Biochemist: A phenylalanine stands out from a helix on our target, a phospholipase D-like protein from Burkholderiaceae, and a 69-residue minibinder lies across it.

The target sequence is: MQSRRIFKSATASQHEVRELFQFVFLGELLNPGSATWLVSPWISDVPILDNRSGAFNLVEPDWGSREITISEMLLSLMRRGQPVSIATRSLDHNKRFLSTMREKARNSGVNSKLWINDGADALHTKGLLTDRALLSGSMNFTYGGFELNDEVISFDVDLQQIAEARLNFDKYRTG

The starting binder is: MSKAEKLEKEVEELLKELKEVYEFIMKEFAELDPDDIEEDNEYYNELFKSWREVKKKYEEKVKELEKEK

Structure prediction before any mutation:
Amino acid sequence: MQSRRIFKSATASQHEVRELFQFVFLGELLNPGSATWLVSPWISDVPILDNRSGAFNLVEPDWGSREITISEMLLSLMRRGQPVSIATRSLDHNKRFLSTMREKARNSGVNSKLWINDGADALHTKGLLTDRALLSGSMNFTYGGFELNDEVISFDVDLQQIAEARLNFDKYRTG
Amino acid sequence: MSKAEKLEKEVEELLKELKEVYEFIMKEFAELDPDDIEEDNEYYNELFKSWREVKKKYEEKVKELEKEK
Repeated sequence: MQSRRIFKSATASQHEVRELFQFVFLGELLNPGSATWLVSPWISDVPILDNRSGAFNLVEPDWGSREITISEMLLSLMRRGQPVSIATRSLDHNKRFLSTMREKARNSGVNSKLWINDGADALHTKGLLTDRALLSGSMNFTYGGFELNDEVISFDVDLQQIAEARLNFDKYRTG
Repeated sequence: MSKAEKLEKEVEELLKELKEVYEFIMKEFAELDPDDIEEDNEYYNELFKSWREVKKKYEEKVKELEKEK
């Protein structure tokens, strides 16, 4: 088992969780794998990387001088040709993020790379999955999850666990 | 070589280093021994500190380059 658990609270490990998401996203952008999954019952377009200096425009020129959110990270992966799949519950809360994703993908001409299942109402799983890493656990990808709640986050790099998670997540694409 | 050209080269090398540190950390994480979790946690913290430091150096070097443009 190759995993790391992070116990997050509003006062401890908050920056460590955000840094881990930066690490996974930036790593994927610098050396893309074959696909990315984002699975969460609740999701908001949370800031991940402070790019207000523009330093990371060499990674993605279209980012500009601003904080880079989950939707921008996923968009940049799709612009690199990577399929992105998202599964959420049918909650009004999620509509803004999903509308943002669809609009950004269409405006960039990469909507064929985006798959959304916004009707996974039995979904309790939370995960960001790439070919090389799984971030999973109790934390929804919301402002509350990143900033406020006590959470347990697992960072897994074991290829067998990643393959198993992919099989589980792929059921949301097929139905 | 001009100051801007030196800075551009340094920026490129730091971005390459950031990618290399990412790959090194991922490889080290694959070698986890579950029986040594607490010792592994300290090591992982040092690895992520190294990522953070290279990322900060990269950000600072890009800022220096932008002043020369």

How do they fit together?

Structural biologist: That residue is target F23, and both binder helices meet it: Y22, I25 and M26 from the first, F48 and W51 from the second. Binder F29 rests on target F155 and V157, while binder Y58 lies against the target's A55–F56 loop. All structures here are computed, and each change in binding reflects how a prediction model rates the interface, with nothing measured.

Biochemist: The first candidate is L32M/N41W. What happens?

Structural biologist: It ties with the starting design in silico. In the second helix, W41 reaches target F7 and hydrogen-bonds to E16, where asparagine only grazed R4. Loop residue 32 stays marginal. The added contacts bring no net gain, so the start remains the running best.

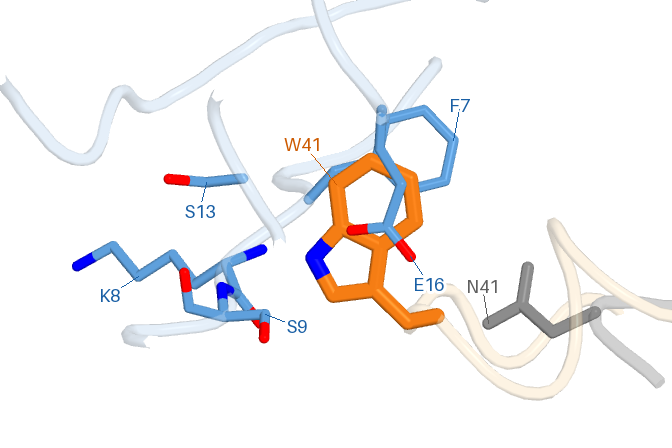
N41W near target F7 and E16, with the old binder overlaid on the new pose; the old side chain is gray, the new orange and target residues blue. The close-ups each come from a single predicted structure, whose polar contacts are dashed; some don't hold up in repeat predictions, and the text doesn't count them.

Biochemist: What about F29M/E59D?

Structural biologist: This pair underperforms in silico and is dropped. M29 still covers target F155 and V157, but the shorter D59 loses glutamate's packing against the target's A55–F56 loop. Binder Y58 also leaves target L58. A looser fit at that end could be responsible, though neither edit is isolated.

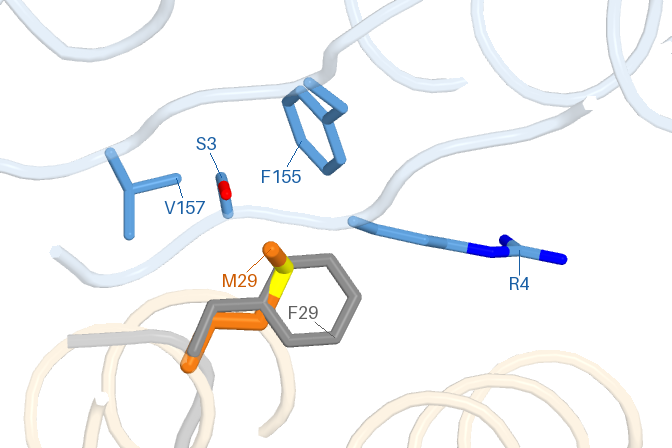
F29M beside target R4, F155 and V157.

Biochemist: And F29Y/R52G?

Structural biologist: The result is level in silico, so the running best stands. Y29 keeps the aromatic packing and adds target R4. Glycine gives up binder R52's salt bridge to target E19, suggesting that the bridge is dispensable or that tyrosine compensates.

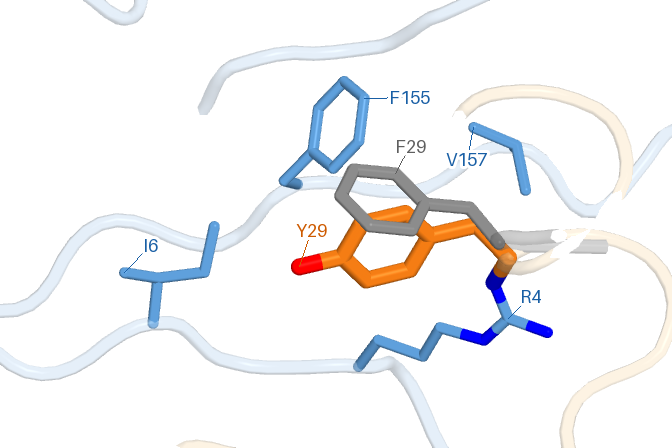
F29Y among target R4, I6, F155 and V157.

Biochemist: How does M26L/K55V fare?

Structural biologist: It draws even in silico and is not kept. L26 holds target F23 and R132 but lacks methionine's reach to F155 and V157, and V55 scarcely meets target F56. Binder F48 now touches target F155, perhaps making up some of the loss.

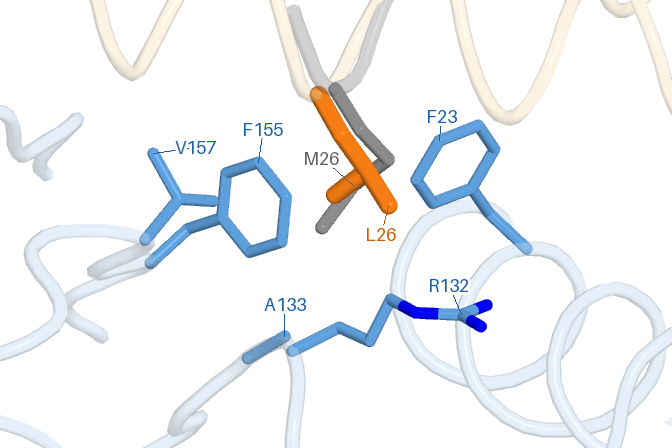
M26L with target F23, R132, F155 and V157.

Biochemist: What comes of E31Q/E59M?

Structural biologist: Nothing shifts appreciably in silico, and neither edit stays. Binder residue 31 only brushes target Q2 either way. M59 packs against target A55 and F56 as glutamate did, so the negative charge there seems unnecessary.

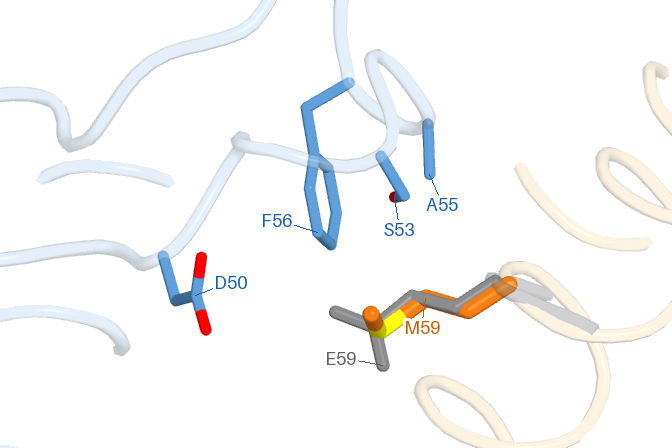
E59M beside target A55 and F56.

Biochemist: And E23D/I25R, both in the first helix?

Structural biologist: They match the running best in silico without replacing it. D23 keeps the hydrogen bond to target N31 but loses the salt bridge to R132. R25 abandons target F23, which binder L47 now touches, possibly filling in for the isoleucine.

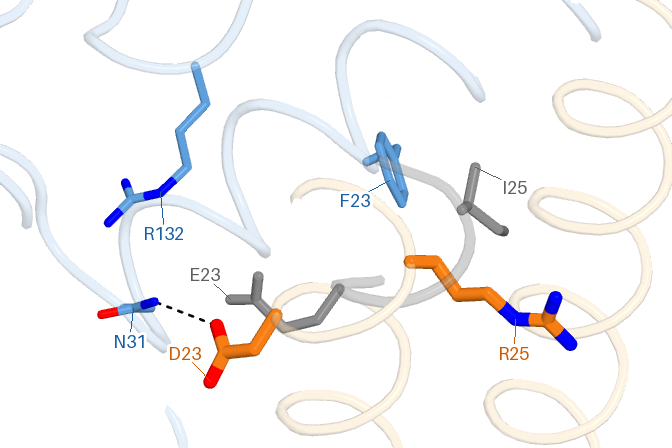
E23D and I25R near target F23, N31 and R132.

Biochemist: What does W51Y/E59Y do?

Structural biologist: It underperforms in silico, so we set it aside. Y51 keeps target F23 and gains contacts with E19 and Q22, but loses tryptophan's contact with L26. Y59 adds a hydrogen bond to the target's D50 backbone. Elsewhere, packing on target L20, L30 and L58 thins out, and the new polar bonds may not repay that nonpolar loss.

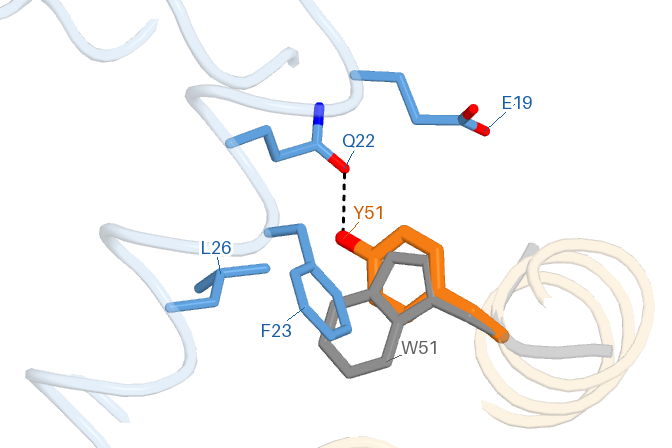
W51Y among target E19, Q22, F23 and L26.

Biochemist: How about L15F/E59R?

Structural biologist: In silico it underperforms, and the start stays in place. F15 extends from target L30 to L58 and V59, while R59 bonds to the D50 backbone but leaves A55. Binder K19 and E23 both lose target N31. The bulkier residues may unsettle the fit, but the contacts don't single out a cause.

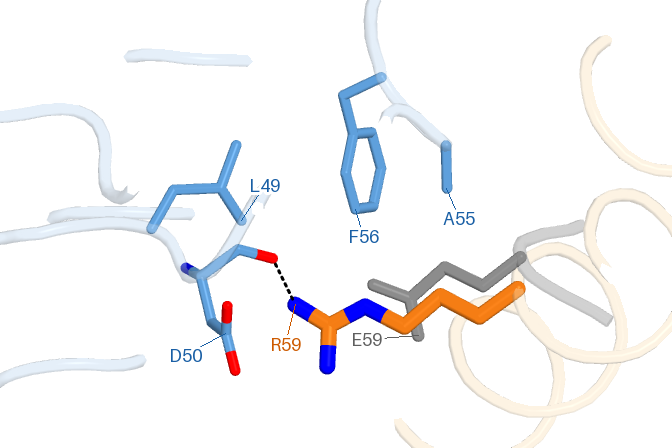
E59R near target D50, A55 and F56.

Biochemist: And P34L/F48M?

Structural biologist: This candidate outperforms the start in silico and becomes the running best. Loop residue L34 touches target M1, as proline did. M48 stays on target F23 while trading L20 for E19, and binder L18 and L32 gain target L30 and M1, respectively. Flexible methionine may let the helices settle better, although removing proline could matter too.

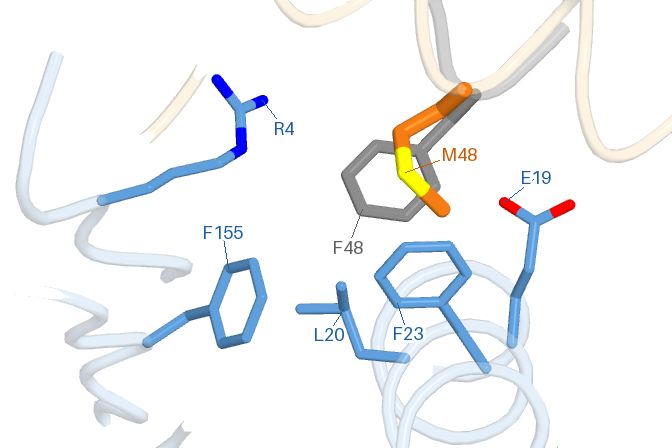
F48M among target E19, L20 and F23.

Biochemist: On that background, what about Y22W/Y58F/E59M?

Structural biologist: It comes out even in silico and goes no further. W22 keeps tyrosine's contacts with target F23, G27 and R132, adding a hydrogen bond to the F23 backbone. F58 loses its bond to the target's A55 backbone but retains the packing, as does M59. The ring at 58 appears more important than its hydroxyl.

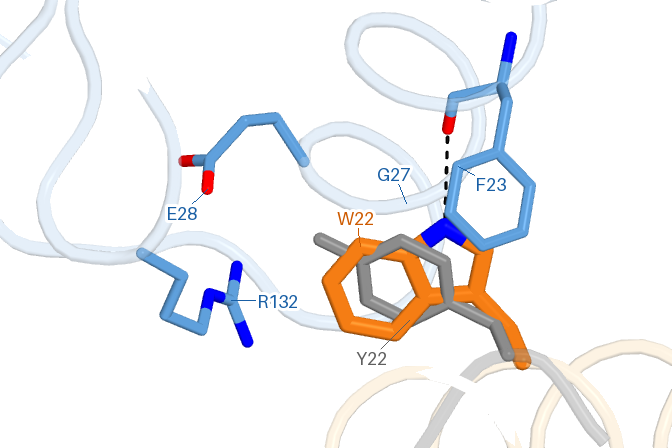
Y22W against target F23, G27 and R132.

Biochemist: What happens with L34G/Y44F?

Structural biologist: The pair outperforms the running best in silico, and both edits carry forward. F44 keeps target R4 and F155 and exchanges M1 for L20, a nonpolar neighbor that should suit a ring without a hydroxyl. G34 largely lets go of target M1, while binder L32 gains a backbone hydrogen bond to target Q2. Better packing, a freer loop or both could account for it.

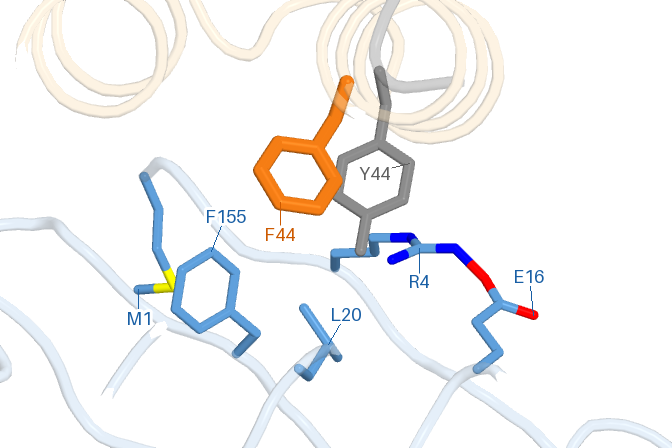
Y44F beside target R4, L20 and F155.

Biochemist: And Y22M/Y58W?

Structural biologist: That one underperforms in silico and is discarded. M22 touches target F23 and L26 but leaves G27 and R132. Glycine has no side chain, so G27 offers a flat patch that probably suits a ring. W58 also loses the bond to the target's A55 backbone and swaps L58 for V59, so either edit may contribute.

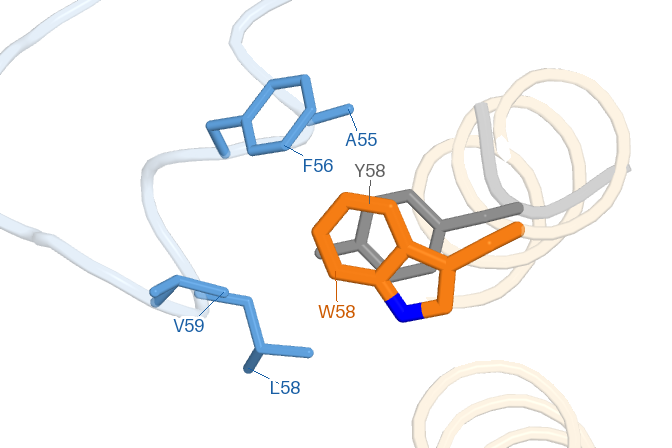
Y58W near target A55, F56, L58 and V59.

Biochemist: How does K19F/I37S compare?

Structural biologist: It is on a par in silico, leaving the running best unchanged. F19 lies on target L30 and N31 just as lysine did, so its ring finds no new partner. S37 gives up only a faint touch on target S3.

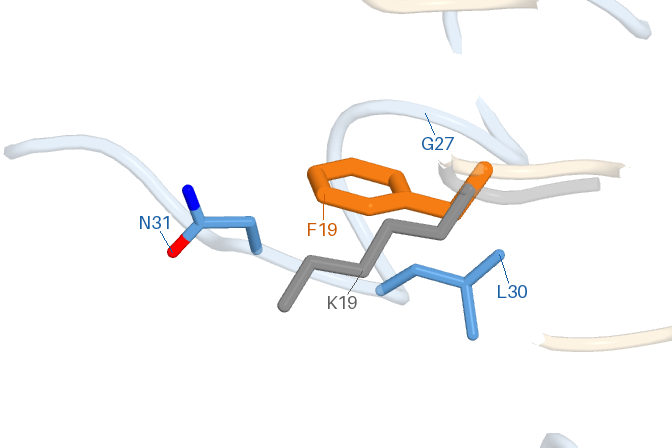
K19F beside target L30 and N31.

Biochemist: What about Y22V/R52N?

Structural biologist: It underperforms in silico and is not adopted. V22 keeps target F23 and G27 but falls short of R132, and binder L15 loses target L30 and V59. N52 replaces the salt bridge to target E19 with a hydrogen bond. Since glycine was tolerated at 52 in another pairing, I suspect the missing ring at 22.

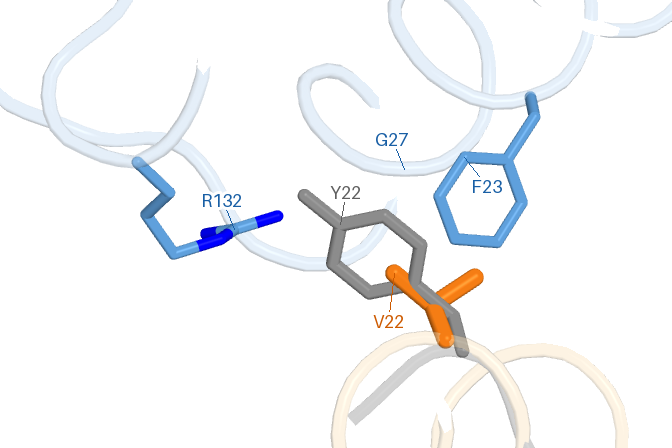
Y22V with target F23, G27 and R132.

Biochemist: And A30D/M48K/E66V?

Structural biologist: It underperforms by a wide margin in silico and is rejected. The pose shifts: K48 leaves target F23 and E19 for a salt bridge with E16, and binder F44 loses target L20 and F155. D30 remains peripheral, and residue 66 makes no steady contact. A charge in the nonpolar center is the likeliest cause, though it is not tested alone.

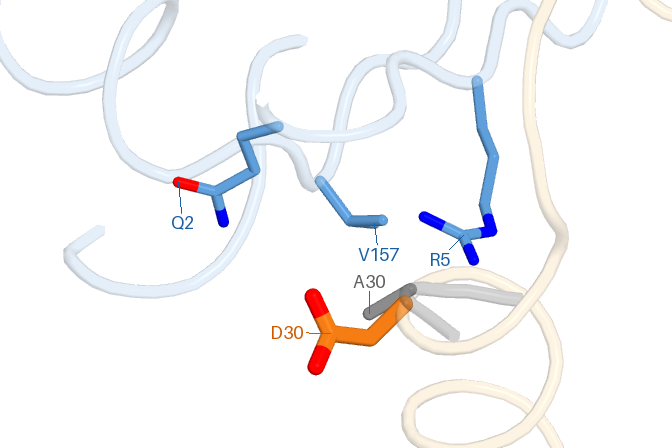
A30D near target Q2, R5 and V157.

Biochemist: What does E23L/I25V/N41E give?

Structural biologist: In silico it outperforms the running best and takes its place. L23 surrenders the hydrogen bond to target N31, V25 still meets target F23, and E41 packs on target R4 as asparagine did. Binder M48 now reaches target L20, and binder L18 regains target L30. That packing may help, as might a negative charge near R4, although no salt bridge appears.

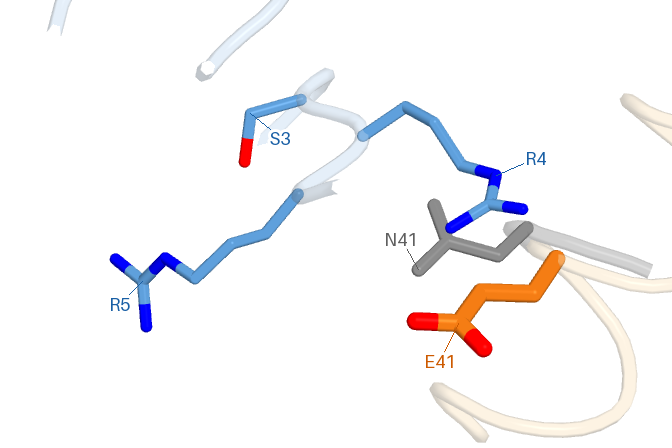
N41E beside target S3, R4 and R5.

Biochemist: And K19G/Y22H/F29A?

Structural biologist: It holds level in silico, so the running best is retained. G19 trades side-chain packing for a backbone hydrogen bond to target N31. H22 keeps a ring on target F23 and G27, though it loses R132. A29 leaves target F155 and V157 and instead pairs with the M1 backbone, as does binder L32, which may offset the loss.

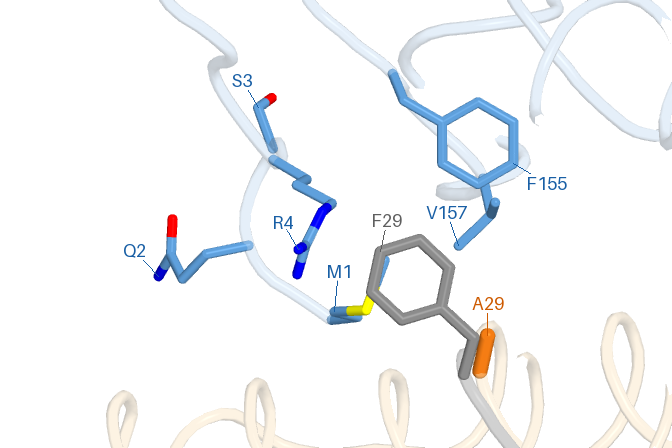
F29A with target M1, Q2, R4, F155 and V157.

Biochemist: Which design is best overall?

Structural biologist: The one carrying E23L/I25V/P34G/N41E/Y44F/F48M. It far outperforms the start in silico, and its predicted interface is confident.

Its sequence is: MSKAEKLEKEVEELLKELKEVYLFVMKEFAELDGDDIEEDEEYFNELMKSWREVKKKYEEKVKELEKEK

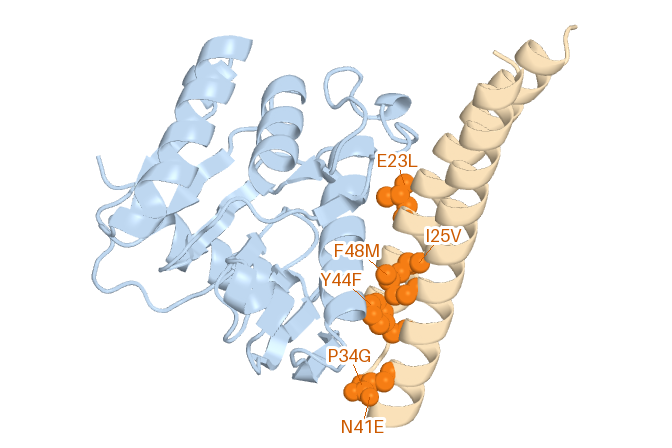
The final complex, with the target pale blue, the binder pale orange and side chains that differ from the start as orange spheres.

Biochemist: So what does this target want from a binder?

Structural biologist: The predictions favor a nonpolar cradle around target F23, formed by binder Y22, V25, M26, M48 and W51. They favor an aromatic ring at 22, over target G27: tryptophan and histidine are tolerated, whereas both candidates without a ring underperform. Methionine at 48 and phenylalanine at 44 cover target L20, though each arrived with another edit.

On the flanks, binder L15 and L18 cover target L30, and an aromatic residue at 58 lies on target A55 and F56. Binder F29 covers target F155 and V157 but appears replaceable. Glutamate or methionine suits position 59, while aspartate, tyrosine and arginine occur only in underperforming candidates.

Above all, the predictions argue against a charge at 48, and against trading central packing, such as binder W51 on target L26, for polar bonds. Salt bridges at the rim seem optional, and extra contacts alone do not reliably improve predicted binding.